A tyrosine in one of the target's loops offers its ring to the binder, next to a stretch of helical surface rich in leucines. The target is a HAD hydrolase family protein from the Bacteroidota/Chlorobiota group, and its partner is a 65-residue minibinder. Every structure and binding outcome here comes from computational prediction, not measurement.

Target sequence: MKKTLTSRLKKIKLLVSDVDGVLTDGGAYYSDNGLHLKKFNIRDGMGMVLLRKAGYKLAIVTTEKTKLVELRAQRIGVDDLAQGIVSKVEAVEELMKKYSLTWEEVAFIGDDINDLPVLKKVGFAACPADGTVINRKAAHYVTEADGGHGCVREVCDLLLSLHYKGAAITELWLRK

Starting design: MRPKELIKLYDPEEIKILVEAYRRYGDEDLESAYRFLEKKGANDELEVLFYLVRVYMRRERERRQ

Predicted structure:
């Protein structure tokens, strides 16, 4: 265990994010007709778009299956969306097979106990500031931002910091 | 680990240089900050570490306000 943060980050090719408690603050609005709303943070979206433009693969995995998440994934332009999954480890293993990746090349952001098995396997594990104690202890990085309040953006910026400085990040955004 | 804890794993002399870069340029002029850091001979991990320092310093400013 003598790996530096930078050495872990340099190996990453795929970022996988959970939805509830990571891209959202964990809030969901229900009625008798089911789930109506999720609130996403636009800064997370910008960070993910920049990361994709930088050549990273992006995936969202979630136990729920909703049109809301599908629309959000489409707007960001993620490479993969896995909804309705039971095992996040297995979902990530399928992505690893698809892209010929090792665990050391995968980053995962997860906030709760159902993410713990995958957090313990990935090369870079992150947890939001308001994630569970056990996940925060298992993660390599605990963001300063809470879920739904820019924690995904913070991880995106961390990865981008390897490659882009100031004005160069603006040039990345303008790239087609 | 949080950014504060991760920073403590690094050479205090490098952290001082990064803090000085942040104090001079903040988040507003990163290109000048990186030119300053390159002139000081900071290493390859500089970019990640400077990001951590910026996150920590921003959080401390917000906490004090």
């Amino acid at each position: 265990m003598k790996k530096t943060l930078t050495s872990r980050l340099k190996k990453i090719k795929l970022l996988v994010s959970d939805v509830d408690g990571v891209l959202t603050d964990g809030g969901a609005y229900y009625s008798d007709n089911g789930l109506h709303l999720k609130k996403f943070n636009i800064r997370d979206g910008m960070g993910m778009v920049l990361l994709r433009k930088a050549g990273y693969k992006l995936a969202i995995v979630t136990t729920e299956k909703t049109k809301l998440v599908e629309l959000r994934a489409q707007r960001i332009g993620v490479d993969d969306l896995a909804q309705g999954i039971v095992s996040k480890v297995e979902a990530v293993e399928e992505l690893m097979k698809k892209y010929s990746l090792t665990w050391e090349e995968v980053a995962f952001i997860g906030d709760d106990i159902n993410d713990l098995p995958v957090l313990k396997k990935v090369g870079f594990a992150a947890c939001p500031a308001d994630g569970t104690v056990i996940n925060r202890k298992a993660a390599h990085y605990v963001t300063e931002a809470d879920g739904g309040h820019g924690c995904v953006r913070e991880v995106c910026d961390l990865l981008l910091s390897l490659h882009y400085k100031g004005a160069a990040i603006t040039e990345l955004w303008l790239r087609k | 680990m949080r950014p504060k804890e991760l920073i403590k794993l690094y050479d205090p002399e490098e952290i001082k240089i990064l803090v000085e870069a942040y104090r001079r340029y903040g988040d507003e002029d990163l290109e000048s900050a990186y030119r300053f850091l390159e002139k000081k001979g900071a290493n390859d991990e500089l970019e990640v570490l400077f990001y951590l320092v910026r996150v920590y310093m921003r959080r401390e400013r917000e906490r004090r306000q």

Each design is compared with the baseline, the best design so far. Substitutions are always in the binder.

## Design 1

Problem: What is the predicted binding outcome of E45Y?

Solution: A large reduction. E45, in the binder's fourth helix, rests against target T6. With tyrosine there, the binder cannot be placed reliably. A rigid ring may fit poorly where a flexible, polar side chain sat.

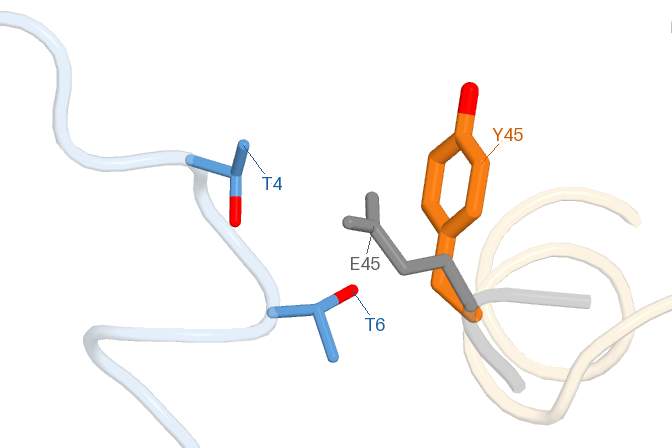
E45Y laid onto the earlier pose near T4 and T6, with the old side chain gray, the new one orange and target residues blue. Throughout, dashed lines are the polar contacts of just the one model drawn; some don't hold up in repeat predictions, and the text doesn't count them.

## Design 2

Problem: Does V48T cost us any predicted binding?

Solution: Yes, binding is lost. V48, also in helix 4, nestles among target L5, T6, L9 and L162, and the variant has no dependable pose. Threonine is about the size of valine, so the likely trouble is a hydroxyl in a greasy patch.

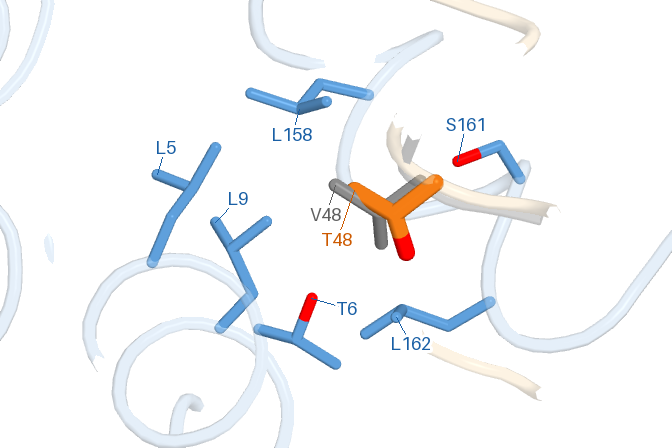
V48T with target L5, T6, L9 and L162.

## Design 3

Problem: Up, down, or flat: predicted binding after P3W?

Solution: Down. P3, in helix 1, lies against target Y141 and E144. Tryptophan leaves the docking uncertain, perhaps because it is too bulky or because proline helps start the helix.

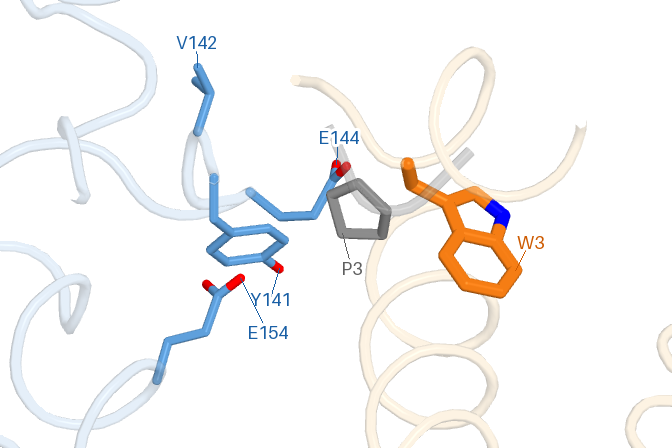
P3W with target Y141 and E144.

## Design 4

Problem: What does E45F do to predicted binding?

Solution: It reduces it sharply. Glutamate's contact with target T6 again gives way to an unresolved pose. Phenylalanine fares like tyrosine without having its hydroxyl, which points to the ring or the loss of the carboxylate.

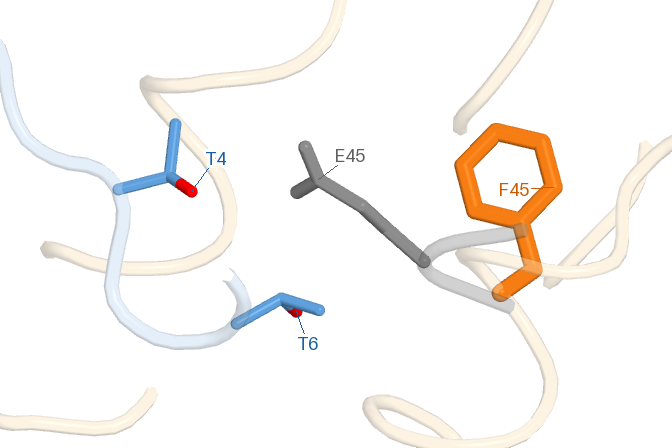
E45F laid onto the earlier pose near target T4 and T6.

## Design 5

Problem: Do M1Q, L30H and L52Q together cost any predicted binding?

Solution: Yes, a great deal. In the baseline, the binder's M1 makes backbone hydrogen bonds with target H140 and V142, L30 in helix 3 touches target G166, and L52 in helix 4 meets target L5 and Y141. No trustworthy pose remains. Losing hydrophobic contact is a plausible cause, but no single substitution can be blamed.

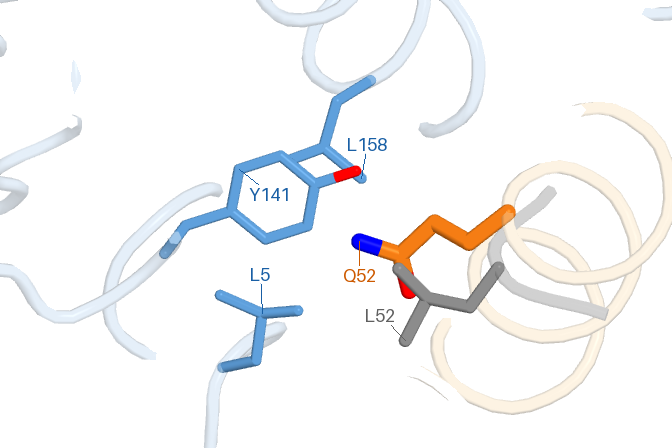
L52Q laid onto the earlier pose near target L5, Y141 and L158.

## Design 6

Problem: Is modelled binding up, down, or flat after V55T?

Solution: Flat, so the baseline stays. In helix 4, threonine leans on target E144 as valine did, though binder Y51 loses its packing against target E154. The swap that hurt among leucines seems tolerable beside a charged residue.

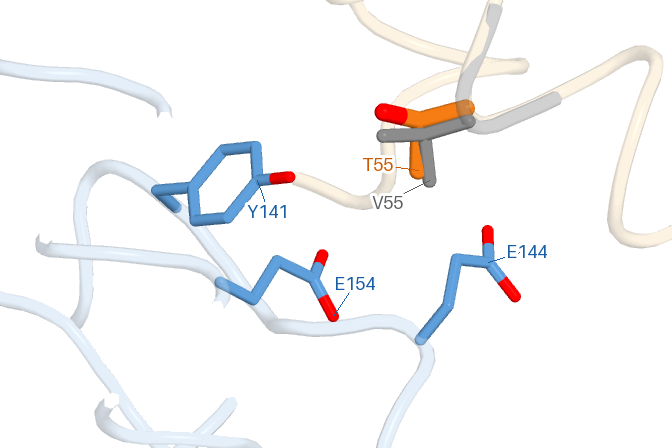
V55T with target Y141, E144 and E154.

## Design 7

Problem: What binding outcome is predicted for L18A?

Solution: An improvement, and this becomes the baseline. Neither side chain at this helix 2 position keeps contact with the target. Elsewhere, binder D44 gains a salt bridge to target K10 and binder Y34 reaches target G166, while binder Y51 loses packing against target E154. The effect appears indirect, perhaps through how the binder's helices settle together.

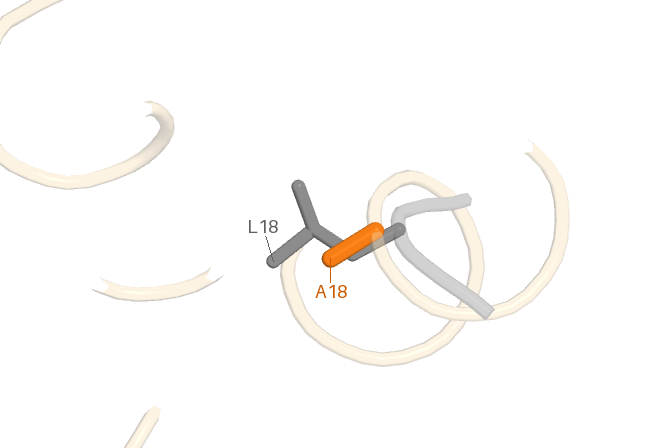
L18A, with no target residue close enough to draw.

## Design 8

Problem: Does E47Q cost us anything in modelled binding?

Solution: No, it gains binding and is carried forward. In helix 4, E47 rests against target K165, whereas Q47 hydrogen-bonds to the backbone of target S161 and Y164. Binder Y34 also shifts from target K165 and G166 to Y164. A neutral side chain able to donate hydrogen bonds probably suits this backbone better than a carboxylate.

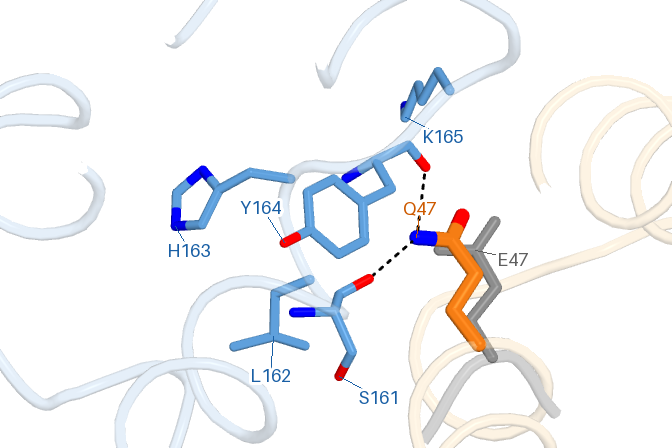
E47Q with target S161, Y164 and K165.

## Design 9

Problem: Up, down, or flat: computed binding after M1V?

Solution: Down. The binder's first residue keeps its backbone hydrogen bond to target V142 but loses the one to H140. A new bond from binder E38 to the backbone of target G166 does not compensate. Valine's branching may hinder the backbone pairing.

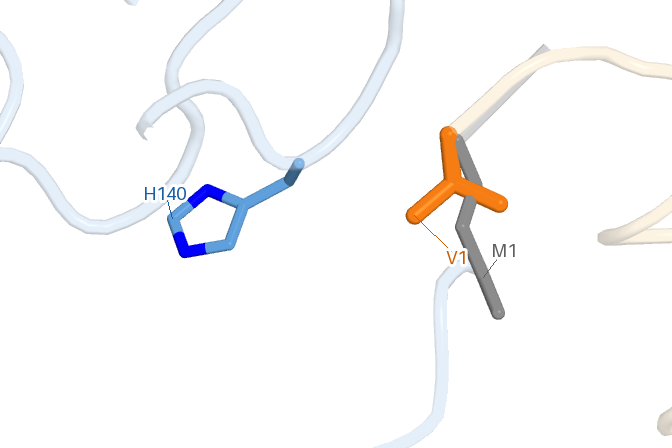
M1V with target H140.

## Design 10

Problem: What is the expected binding outcome of Q47S?

Solution: No meaningful shift, and the baseline keeps glutamine. Serine only grazes target S161, giving up the hydrogen bonds to the backbone of S161 and Y164. Those bonds therefore seem dispensable, and shedding glutamate's charge may be what matters more.

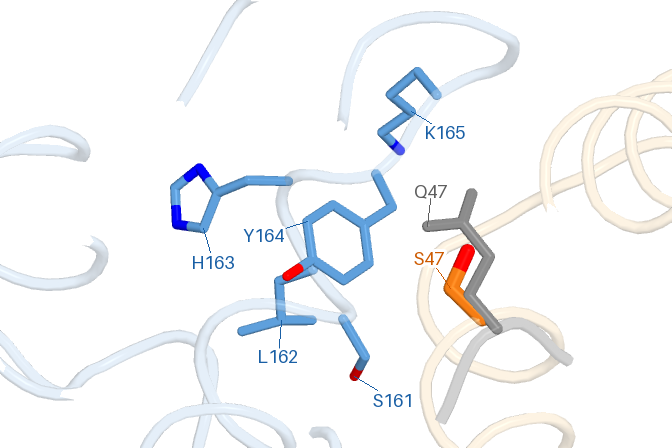
Q47S with target S161, Y164 and K165.

## Design 11

Problem: Is there a predicted binding cost to combining E31K, A42M and Q47S?

Solution: No, binding improves, and all three enter the baseline. In helix 3, K31 gives up glutamate's faint contact with target G166 and T170. In the following loop, M42 reaches target Y164, which alanine did not. S47 also lies against Y164 and hydrogen-bonds to the backbone of target S161, while binder R2 picks up target A129. Packing around Y164 may help, but although Q47S alone changes little, the credit cannot be divided further.

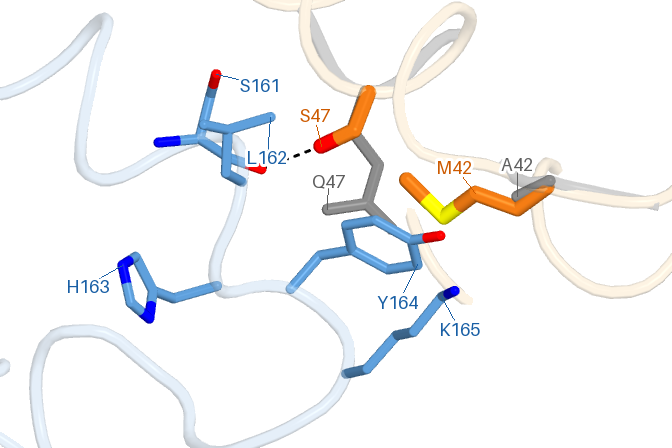
Q47S and A42M with target S161, Y164 and K165.

## Design 12

Problem: Does predicted binding go up, go down, or stay flat with Y10F?

Solution: Up, giving a new baseline. In the loop after helix 1, tyrosine brushes target L5 and T6, and phenylalanine brushes only T6. Binder Y34 gains target L174, while binder R2 lets go of target A129. These contacts do not clearly explain the gain.

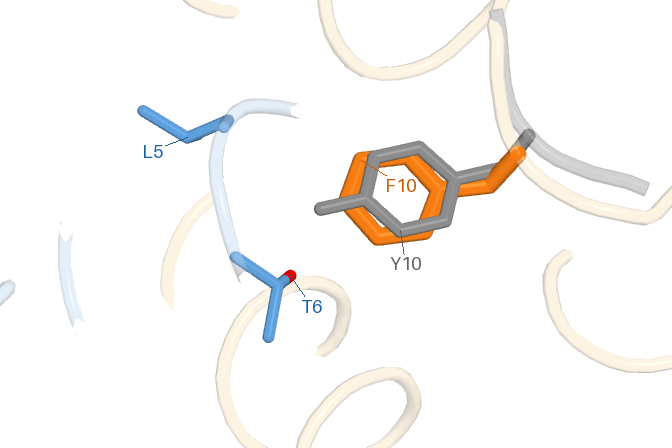
Y10F with target L5 and T6.

## Design 13

Problem: What is the modelled binding outcome of L52A?

Solution: A reduction. Leucine spans target L5 and Y141, and alanine holds neither. Binder V55 gains contact with target E154 and binder R59 bonds to the backbone of target E144, but these apparently cannot replace the hydrophobic packing.

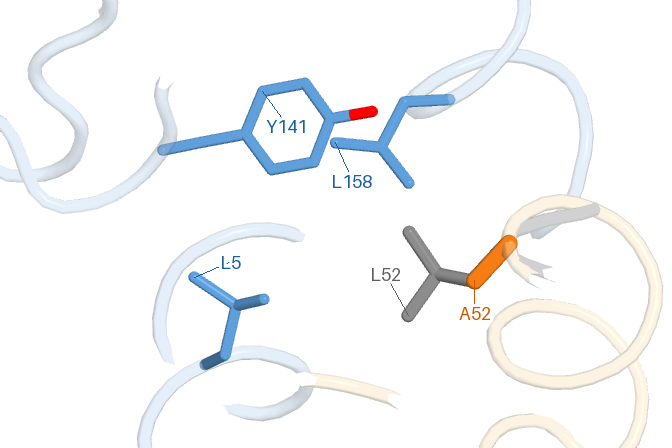
L52A with target L5, Y141 and L158.

## Design 14

Problem: Do F10Y, Y34H and R54P together cost us predicted binding?

Solution: Yes, heavily. Y10 skims target K3 as well as T6. In helix 3, Y34 lies against target Y164, W173 and L174, but histidine keeps only Y164. P54 loses arginine's light touch on target W173. Hydrogen bonds from binder R2 to target T143 and binder D44 to target Y164 also vanish. Proline could disrupt helix 4, the smaller ring covers less surface, and F10Y undoes a gain, so all may contribute.

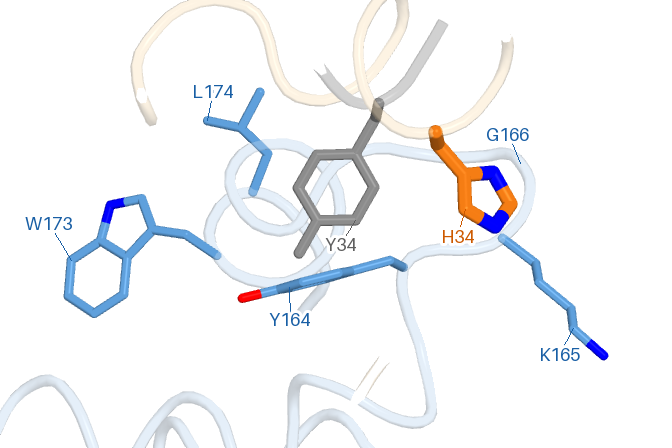
Y34H with target Y164, W173 and L174.

## Design 15

Problem: Up, down, or flat: predicted binding after E45Y on the current baseline?

Solution: Down. Here E45 both touches and hydrogen-bonds to target T6. Tyrosine lies against target K3 and T6 without that bond, and binder L52 loses target L5. Binder L9 gains target M1 and K2, and binder D11 forms a salt bridge with K2, to no net benefit. As before, glutamate seems to suit T6 better than a ring does.

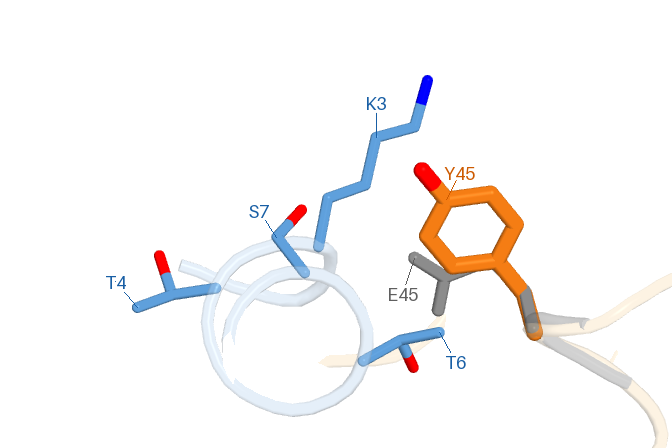
E45Y with target K3, T4, T6 and S7.

## Design 16

Problem: How does predicted binding respond to M42W?

Solution: It falls. Tryptophan keeps methionine's contact with target Y164 and adds packing and a backbone hydrogen bond with target K165. However, binder D44 loses its hydrogen bonds to Y164, and binder Y34 loses target L174. The larger side chain may gain its contacts at its neighbors' expense.

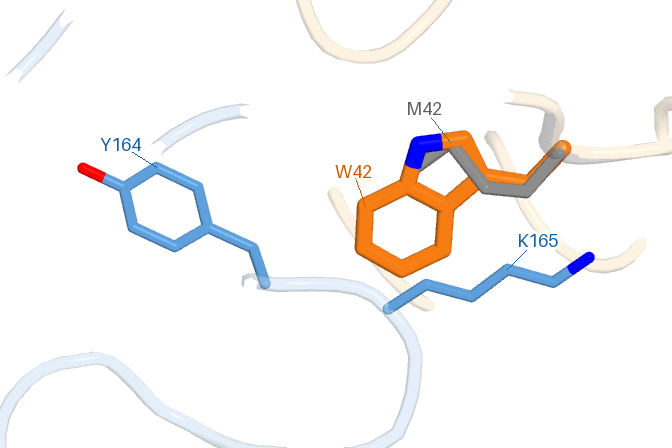
M42W with target Y164 and K165.

## What the target wants

The best design overall is design 12, which carries Y10F, L18A, E31K, A42M and E47S. It has a confidently modelled interface and is predicted to bind far better than the start.

Final design: MRPKELIKLFDPEEIKIAVEAYRRYGDEDLKSAYRFLEKKGMNDELSVLFYLVRVYMRRERERRQ

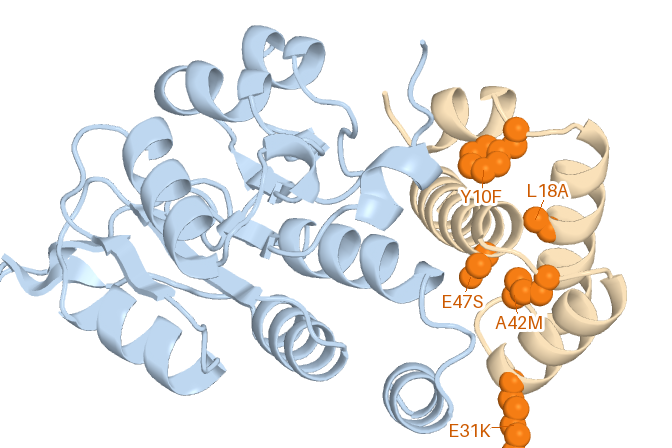
The final complex, with the target pale blue, the binder pale orange and side chains that differ from the start as orange spheres.

The predictions favor a hydrophobic center on helix 4, with binder V48 against target L9 and L162 and binder L52 across target L5 and Y141. Beside them, binder Y51, never varied, lies along target D157, L158 and S161.

On one flank, they favor keeping binder M1, which pairs with the backbone of target H140 and V142, and compact P3 against target Y141. On the other, target Y164 is met by binder Y34, M42, D44 and S47, with D44 also bridging to target K10. Binder position 47 does well with a neutral polar side chain, 45 prefers glutamate beside target T6, and 55 accepts valine or threonine. At or beyond the interface's edge, F10 and A18 help for less clear reasons.

The predictions disfavor a hydroxyl at binder position 48, a shortened side chain at 52, valine at 1, aromatic rings at 45, and tryptophan at 3 or 42.